The target is a ribbon-helix-helix domain protein from Bacillota, the antitoxin component of a toxin-antitoxin system.

Target sequence: MMEAIYTFNGKDITMNVCLQIRAVVNIIQEQLNLSFEDAMLEFYRSETYKTLQQTENALWAESPEFITDMFFAEREGREF

Starting nanobody, numbered sequentially along the chain: EVQLVESGGGLVQAGGSLRLSCVASGITSGLLWMAWYRQPPGNERDWVATIFIELTEYADSVKGRFTVSRDNAKNTLYLQMNSLEPEDTATYYCWDVQRDIWGQGTLVTVSS

Backbone model:
Amino acid sequence: MMEAIYTFNGKDITMNVCLQIRAVVNIIQEQLNLSFEDAMLEFYRSETYKTLQQTENALWAESPEFITDMFFAEREGREF
Amino acid sequence: EVQLVESGGGLVQAGGSLRLSCVASGITSGLLWMAWYRQPPGNERDWVATIFIELTEYADSVKGRFTVSRDNAKNTLYLQMNSLEPEDTATYYCWDVQRDIWGQGTLVTVSS
């Protein structure tokens, strides 16, 4: 069983993923005028969040703006 | 100014228990997203546990032995460590992920 929650190429990138999640949630918070907690819950429940956690796809290395655009496309029923 | 201070580390025999505390000062909105990391002597920091709101996750090596919890009234994060093993010897750090700040660490030494 893996000791770290997030890895990429055998390296523990949990800190990097968490910082990206924080950056994305800050953008969501501003755009939807939500508390940090509410914005985080919106993101946590999304398929974008689940995709971000699959570190092999390297989404965690994209800009926070790119990830946020993916989230809003999902939320609005648009293809990304 | 937000600061995190860990305490509760020390020397303990294998099989023993310790409770670490991470006290946050200068915070008005609570401790929503926090984590514990540890750094064994001569090694890199390893993830131990995360708490997000009421959701918790643990590294496999500590699952069932460690419990993370939070007391919002005291702005304090806890790590209850049971059934300690020598391999748990490390400096333990708390991380406020929301604010991206770290404490300075507290040393835990588990003797056989």
């Amino acid at each position: 069983m893996m000791e770290a929650i997030y890895t990429f190429n055998g390296k523990d990138i949990t800190m990097n993923v968490c910082l990206q999640i924080r950056a994305v949630v800050n953008i969501i918070q501003e755009q939807l005028n939500l508390s940090f907690e509410d914005a985080m819950l919106e993101f946590y429940r999304s398929e974008t969040y689940k995709t971000l956690q699959q570190t092999e796809n390297a989404l965690w290395a994209e800009s926070p703006e790119f990830i946020t655009d993916m989230f809003f496309a999902e939320r609005e029923g648009r293809e990304f | 100014e937000v600061q995190l201070v860990e305490s509760g580390g020390g020397l303990v025999q294998a099989g023993g228990s310790l409770r670490l505390s991470c006290v946050a000062s200068g915070i008005t909105s609570g401790l929503l997203w926090m984590a514990w990391y540890r750094q064994p002597p001569g090694n890199e920091r390893d993830w131990v546990a995360t708490i997000f709101i009421e959701l918790t996750e643990y590294a496999d090596s500590v699952k069932g032995r460690f419990t993370v919890s939070r007391d919002n009234a005291k702005n304090t994060l806890y790590l209850q460590m049971n059934s300690l093993e020598p391999e748990d010897t490390a400096t333990y750090y708390c991380w406020d992920v929301q604010r991206d700040i770290w404490g300075q660490g507290t040393l835990v030494t588990v003797s056989s």

Every structure and every change in binding described here is a computed prediction, and none has been measured.

What happens when F52M and I53Y go into the nanobody's CDR2 loop? The starting design, our first parent sequence, cannot be placed reliably on the target, so Phe52 and Ile53 have no assignable partners.

Result: Predicted binding is essentially unchanged, and the parent sequence stays. Moving the aromatic ring one position along leaves the placement uncertain.

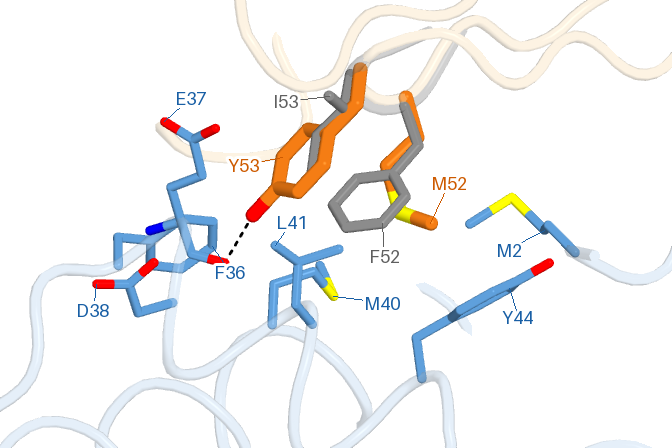
F52M and I53Y, with old side chains in gray, new ones in orange, and target residues including Met40, Leu41 and Tyr44 in blue. Each close-up shows one of several predicted models, with close polar atoms joined by dashes; the text follows the consensus of the predictions, so the two can differ.

How does a mutant with one change in each binding loop fare? W33K puts a positive charge in CDR1, F52V shrinks a CDR2 side chain, and W95Y gives CDR3 a smaller aromatic.

Result: Predicted affinity falls, and the mutant is dropped. Lost hydrophobic surface could be responsible, but there is no dependable model of the complex to check.

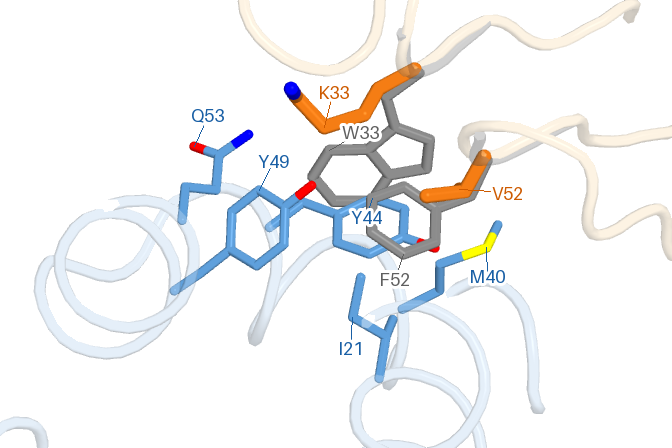
W33K and F52V near target Ile21, Met40 and Tyr44, with the parent laid onto the mutant's pose.

What about W33I, I53G and E57M? These replace the binder's Trp33 with a branched aliphatic residue, remove the Ile53 side chain and take away the charge of Glu57.

Result: Predicted binding is reduced, so none is kept. The mutant has no settled orientation, and the three effects cannot be separated.

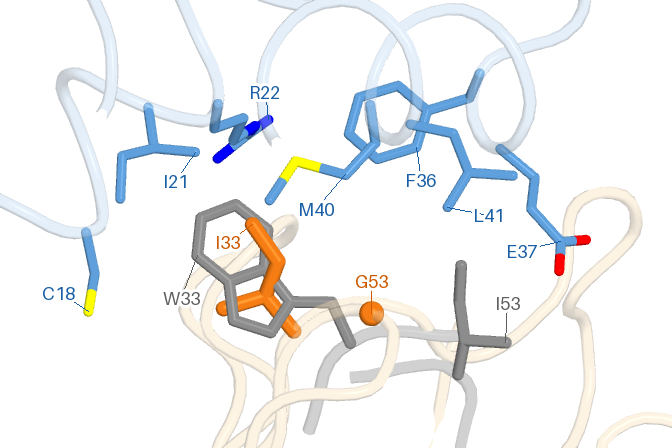
W33I and I53G beside target Cys18, Ile21, Phe36 and Met40.

How do F52V, A59T and D100E work together? The binder's Phe52 loses its ring, Ala59 gains a hydroxyl, and Asp100 becomes a longer acid.

Result: The mutant is predicted to bind less well and is set aside. Its position is too uncertain for contacts to explain why.

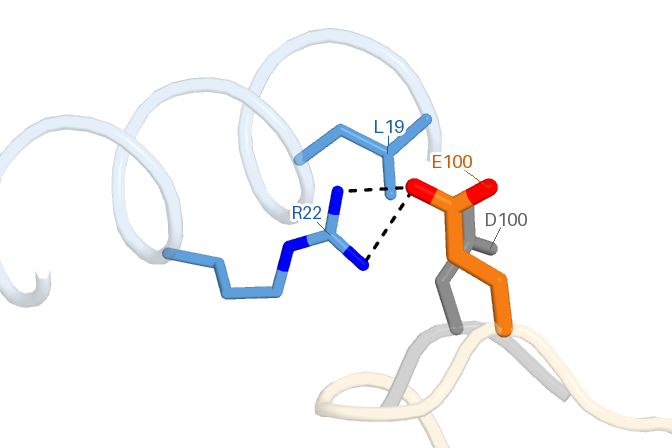
D100E with target Leu19 and Arg22.

What do three hydrophobic replacements, W33F, V97L and D100I, do? The binder's Trp33 becomes a smaller aromatic, while in CDR3 Val97 grows by a carbon and Asp100 loses its charge.

Result: Predicted affinity falls, and the parent sequence stands. With no trustworthy placement, the loss cannot be traced to any one mutation.

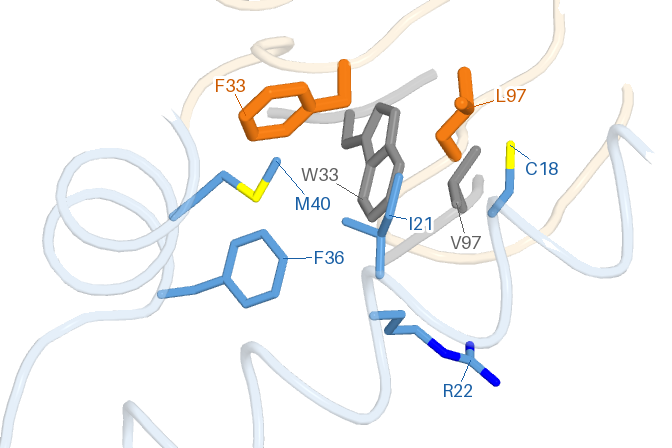
W33F and V97L near target Cys18, Ile21, Arg22 and Phe36.

What does W95D do alone? It exchanges the large indole ring of Trp95, at the base of the binder's CDR3, for a short acid.

Result: Predicted binding is reduced, and Trp95 stays. No contacts can be trusted, but this single change suggests that the position prefers aromatic bulk to a small charged group.

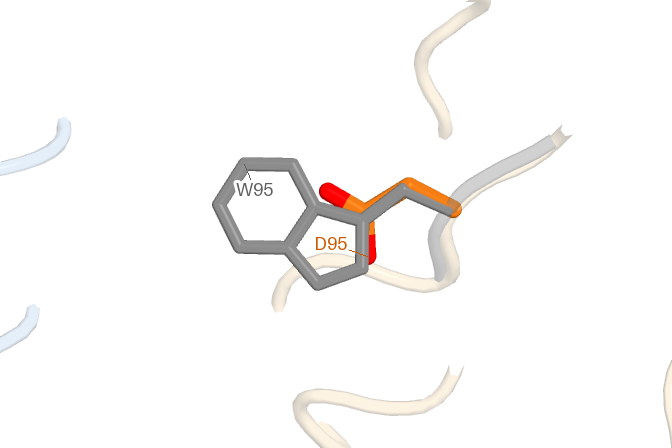
W95D, with the parent laid onto the mutant's pose and no target residue close enough to draw.

How does the conservative set F52Y, I53L and W95F perform? The binder's Phe52 and Trp95 remain aromatic, and Ile53 changes only its branching.

Result: Predicted affinity falls, and the set is discarded. Preserving each side chain's general character is not enough here, and the complex remains poorly defined.

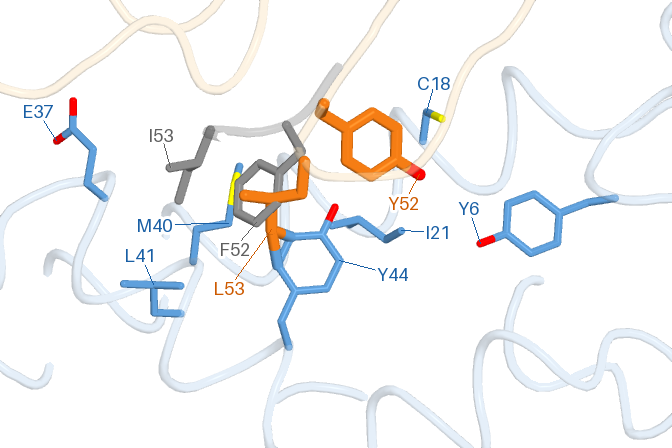
F52Y and I53L among target Ile21, Met40, Leu41 and Tyr44.

What if two rings become branched aliphatic side chains? F52V and W95I keep both binder positions hydrophobic while making them smaller.

Result: This pair lowers predicted affinity and is left behind. No reliable structure explains it, though every mutant so far that replaces Trp95 has lost ground.

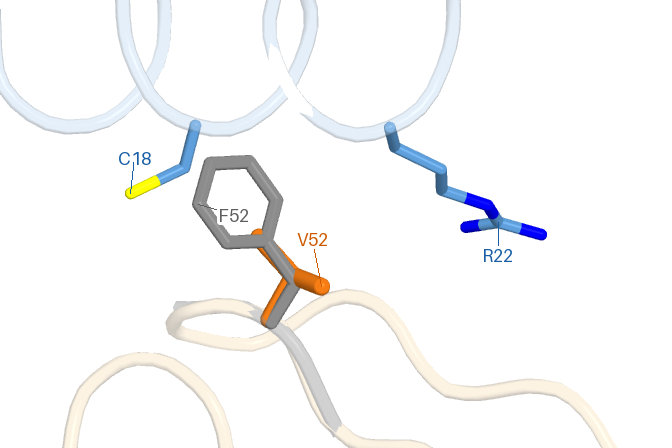
F52V near target Cys18 and Arg22, with the parent laid onto the mutant's pose.

What comes of adding a ring to CDR3 with Q98Y? The flexible amide of the binder's Gln98 gives way to a bulkier phenol.

Result: Predicted binding is reduced, so Gln98 remains. Tyrosine may be harder to accommodate, although the uncertain placement makes that a guess.

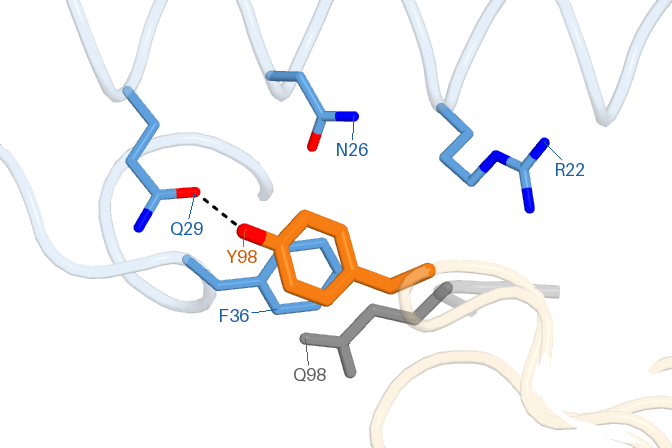
Q98Y with target Arg22, Asn26, Gln29 and Phe36.

How does the nanobody respond to F52Y and V97W? One adds a hydroxyl to Phe52, and the other replaces compact Val97 with the largest side chain available.

Result: Predicted affinity falls, and neither is retained. Crowding is possible, but the modelled complex is too doubtful to show it.

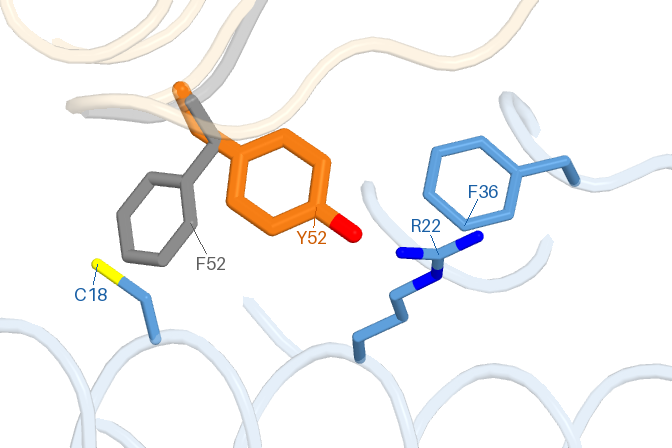
F52Y near target Cys18, Arg22 and Phe36, with the parent laid onto the mutant's pose.

What is the effect of L32G? It strips the side chain from the binder's Leu32 and gives the CDR1 backbone more freedom.

Result: Predicted binding is about the same, and the starting design remains the parent sequence. Gly32 has no consistent partner on the target, and leucine probably contributes little in this background.

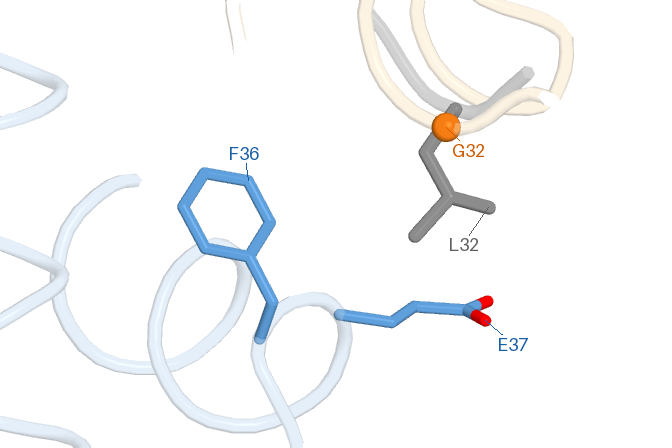
L32G beside target Phe36 and Glu37.

What does W33F do by itself? The binder's Trp33, which has no assignable contacts, trades its fused rings for a single phenyl ring.

Result: Predicted affinity rises sharply, and this mutant becomes the parent sequence. The nanobody now has a well-defined position, with Phe33 against Cys18 and Ile21 on a target helix. The smaller ring probably fits a hydrophobic spot where tryptophan is too bulky. The same mutation appeared earlier with V97L and D100I, so one or both of those apparently cancelled its benefit.

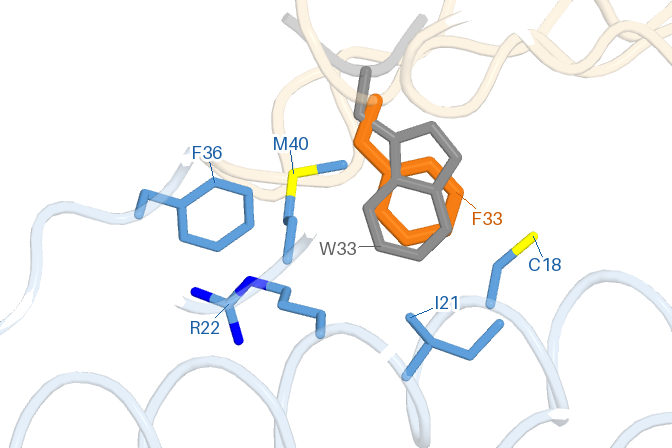
W33F with target Cys18, Ile21, Arg22, Phe36 and Met40.

How do I53R and Q98T affect this interface? The binder's Ile53 rests on target Met40, Leu41 and Tyr44. Its Gln98 touches target Phe36 and makes a backbone hydrogen bond to Arg22.

Result: Predicted binding is reduced, and both are dropped. Thr98 preserves the glutamine's contacts. Arg53 keeps target Leu41 and forms a salt bridge with Glu37, but leaves Met40 and Tyr44, while neighbouring Phe52 shifts from target Ile21 and Tyr49 toward Leu41. The charge pair seemingly does not repay the lost hydrophobic packing.

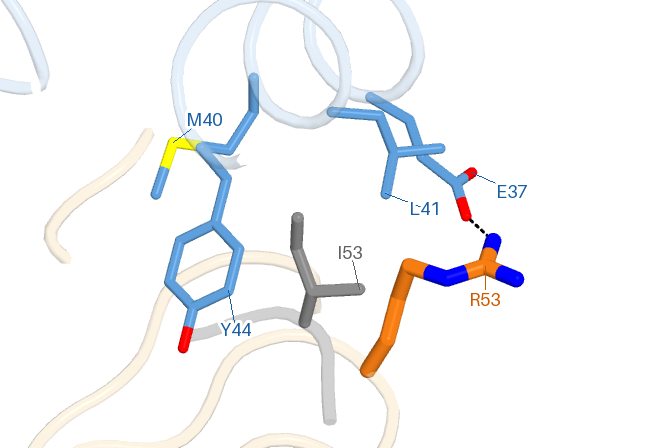
I53R with target Glu37, Met40, Leu41 and Tyr44.

What follows from F33G, T50V and F52L? The binder's Phe33 sits on target Cys18 and Ile21, its Thr50 only grazes Thr14 and Cys18, and its Phe52 meets Ile21, Met40, Tyr44 and Tyr49.

Result: Predicted affinity falls steeply, and the parent sequence is kept. The nanobody loses its defined position. Removing the Phe33 ring is the likeliest cause, although the other mutations may contribute.

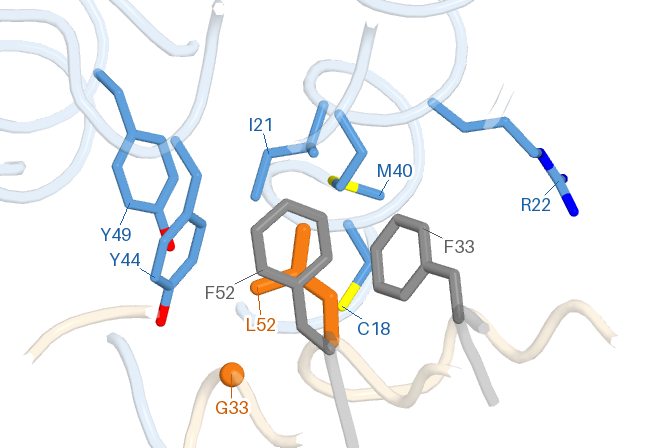
F33G and F52L near target Cys18, Ile21, Met40 and Tyr44.

And F33W with I53T and E57R? The binder's Phe33 and Ile53 cover the target patches around Ile21 and Met40. Its Glu57 lies against Ile5 and Tyr6 in a target loop, hydrogen bonding to Tyr6.

Result: Predicted binding is greatly reduced, and the mutant is rejected. Its placement is uncertain again, as in the Trp33 starting design. That fits a preference for phenylalanine, but the more polar residue at 53 and the reversed charge at 57 could also matter.

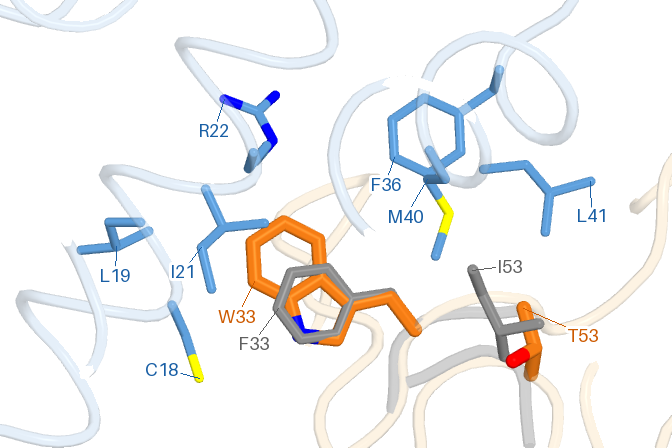
F33W and I53T laid onto the parent's pose, near target Cys18, Ile21, Met40 and Leu41.

What happens when L32F adds a ring and F52I removes one? The binder's Leu32 touches target Glu37 and Met40, while its Phe52 spans Ile21, Met40, Tyr44 and Tyr49.

Result: Predicted binding is improved, and both mutations join the parent sequence. Phe32 lies against target Phe36 and Glu37, and Ile52 against Met40. The binder's Phe33 also reaches target Phe36 and its Ile53 reaches Glu37, while its Asp60 loses contact with Met2 and a hydrogen bond to the Glu3 backbone. Aromatic packing around target Phe36 plausibly outweighs the losses, though neither mutation is tested alone.

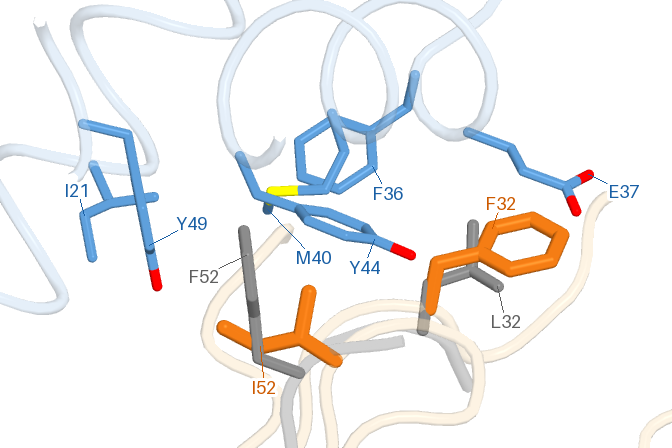
L32F and F52I with target Phe36, Glu37, Met40 and Tyr44.

How does the CDR2 stretch respond to L55N, T56I and E57D? The binder's Leu55 leans on target Tyr44, its Thr56 has no lasting contact, and its Glu57 now touches only Ile5.

Result: Predicted affinity rises, and all three are carried forward. Asn55 and Asp57 keep the same partners, and Ile56 still has none. Elsewhere, binder Phe32 gains target Met40 and framework Trp47 gains Tyr6, while binder Ile52 and Ile53 lose Met40 and Glu37, respectively. The loop may seat the nanobody a little differently, but the contacts do not clearly explain the gain.

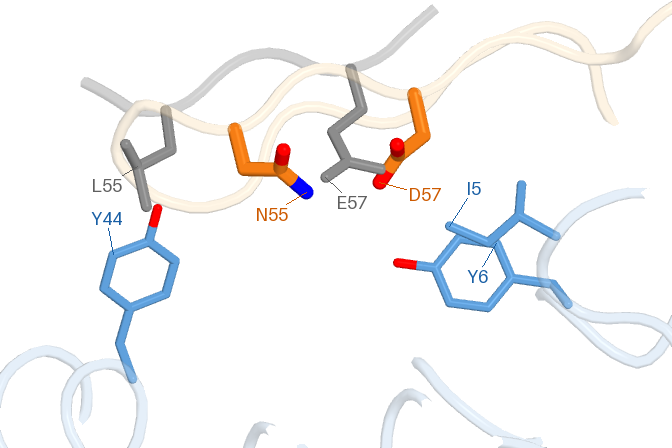
L55N and E57D beside target Ile5, Tyr6 and Tyr44.

What difference do I53L and R99Y make? The binder's Ile53 covers target Met40, Leu41 and Tyr44, whereas its Arg99 just brushes Arg22.

Result: Predicted binding is effectively unchanged, so the parent sequence stays. Leu53 covers the same patch, Tyr99 remains marginal, and contacts elsewhere are both gained and lost. Position 53 seems to accept either aliphatic shape, and position 99 may be too peripheral to matter much.

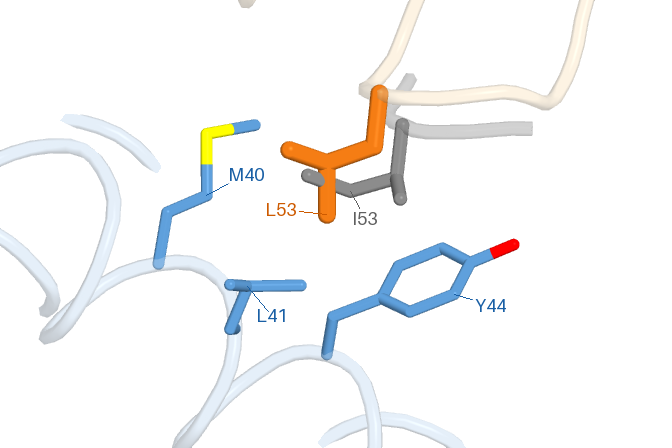
I53L with target Met40, Leu41 and Tyr44.

What do I52T and D100I do as a pair? The binder's Ile52 now rests on target Tyr44, and its Asp100 makes only glancing contact with Leu19 and Arg22.

Result: Predicted affinity drops a long way, and neither is adopted. The nanobody sits differently, with Ile100 against target Met15, Cys18 and Leu19, and Thr52 scarcely reaching Tyr49. A hydrophobic residue at 100 may draw it into a poorer arrangement, which would fit the earlier loss involving D100I. Weaker packing at 52 is also possible.

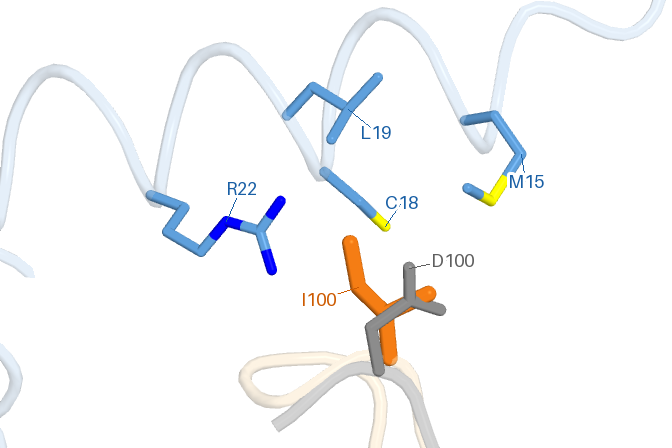
D100I near target Met15, Cys18, Leu19 and Arg22, with the parent laid onto the mutant's pose.

The best design overall carries L32F, W33F, F52I, L55N, T56I and E57D. Its predicted binding is far better than the starting nanobody's, and its interface is modelled with confidence.

Final sequence: EVQLVESGGGLVQAGGSLRLSCVASGITSGLFFMAWYRQPPGNERDWVATIIIENIDYADSVKGRFTVSRDNAKNTLYLQMNSLEPEDTATYYCWDVQRDIWGQGTLVTVSS

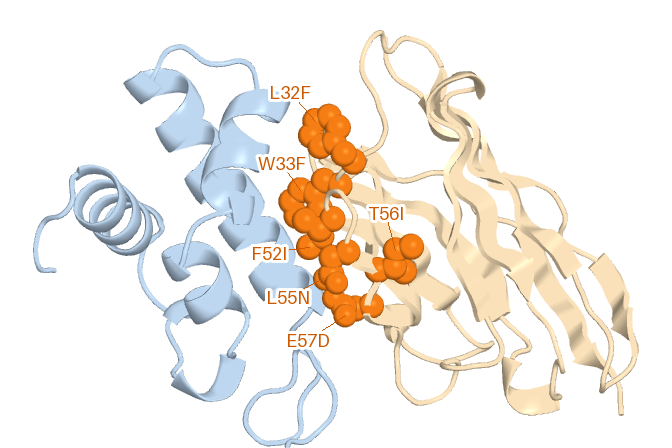
The final complex, with the target in pale blue, the binder in pale orange, and side chains that differ from the start as orange spheres.

For this target, the predictions favor a binder that covers the hydrophobic faces of its helices with side chains of well-matched size. The clearest preference is phenylalanine at binder position 33, which in the final model touches target Cys18, Ile21, Arg22, Phe36 and Met40. Beside it, Phe32 extends the packing over target Phe36, Glu37 and Met40. In CDR2, isoleucine or leucine at 53 suits target Met40, Leu41 and Tyr44. The binder's Ile52 and Asn55 also meet Tyr44 and its Asp57 meets Ile5, though these are supported only in combination.

Several original binder residues complete the interface. Trp95 covers target Met15, Cys18 and Leu19, while binder Val97 and Gln98 hydrogen bond through their backbones to target Arg22. Framework aromatics take part too: Tyr37 and Trp102 meet target Met15, with Tyr37 hydrogen bonding to its backbone, and Trp47 lies on target Ile5, Tyr6 and Thr14.

In the starting background, single mutations argue against tryptophan at 33, aspartate at 95 and tyrosine at 98. With less certainty, the combined mutants disfavor removing the ring at 33, putting a charged or polar residue at 53, enlarging Val97, and placing threonine at 52 or isoleucine at 100.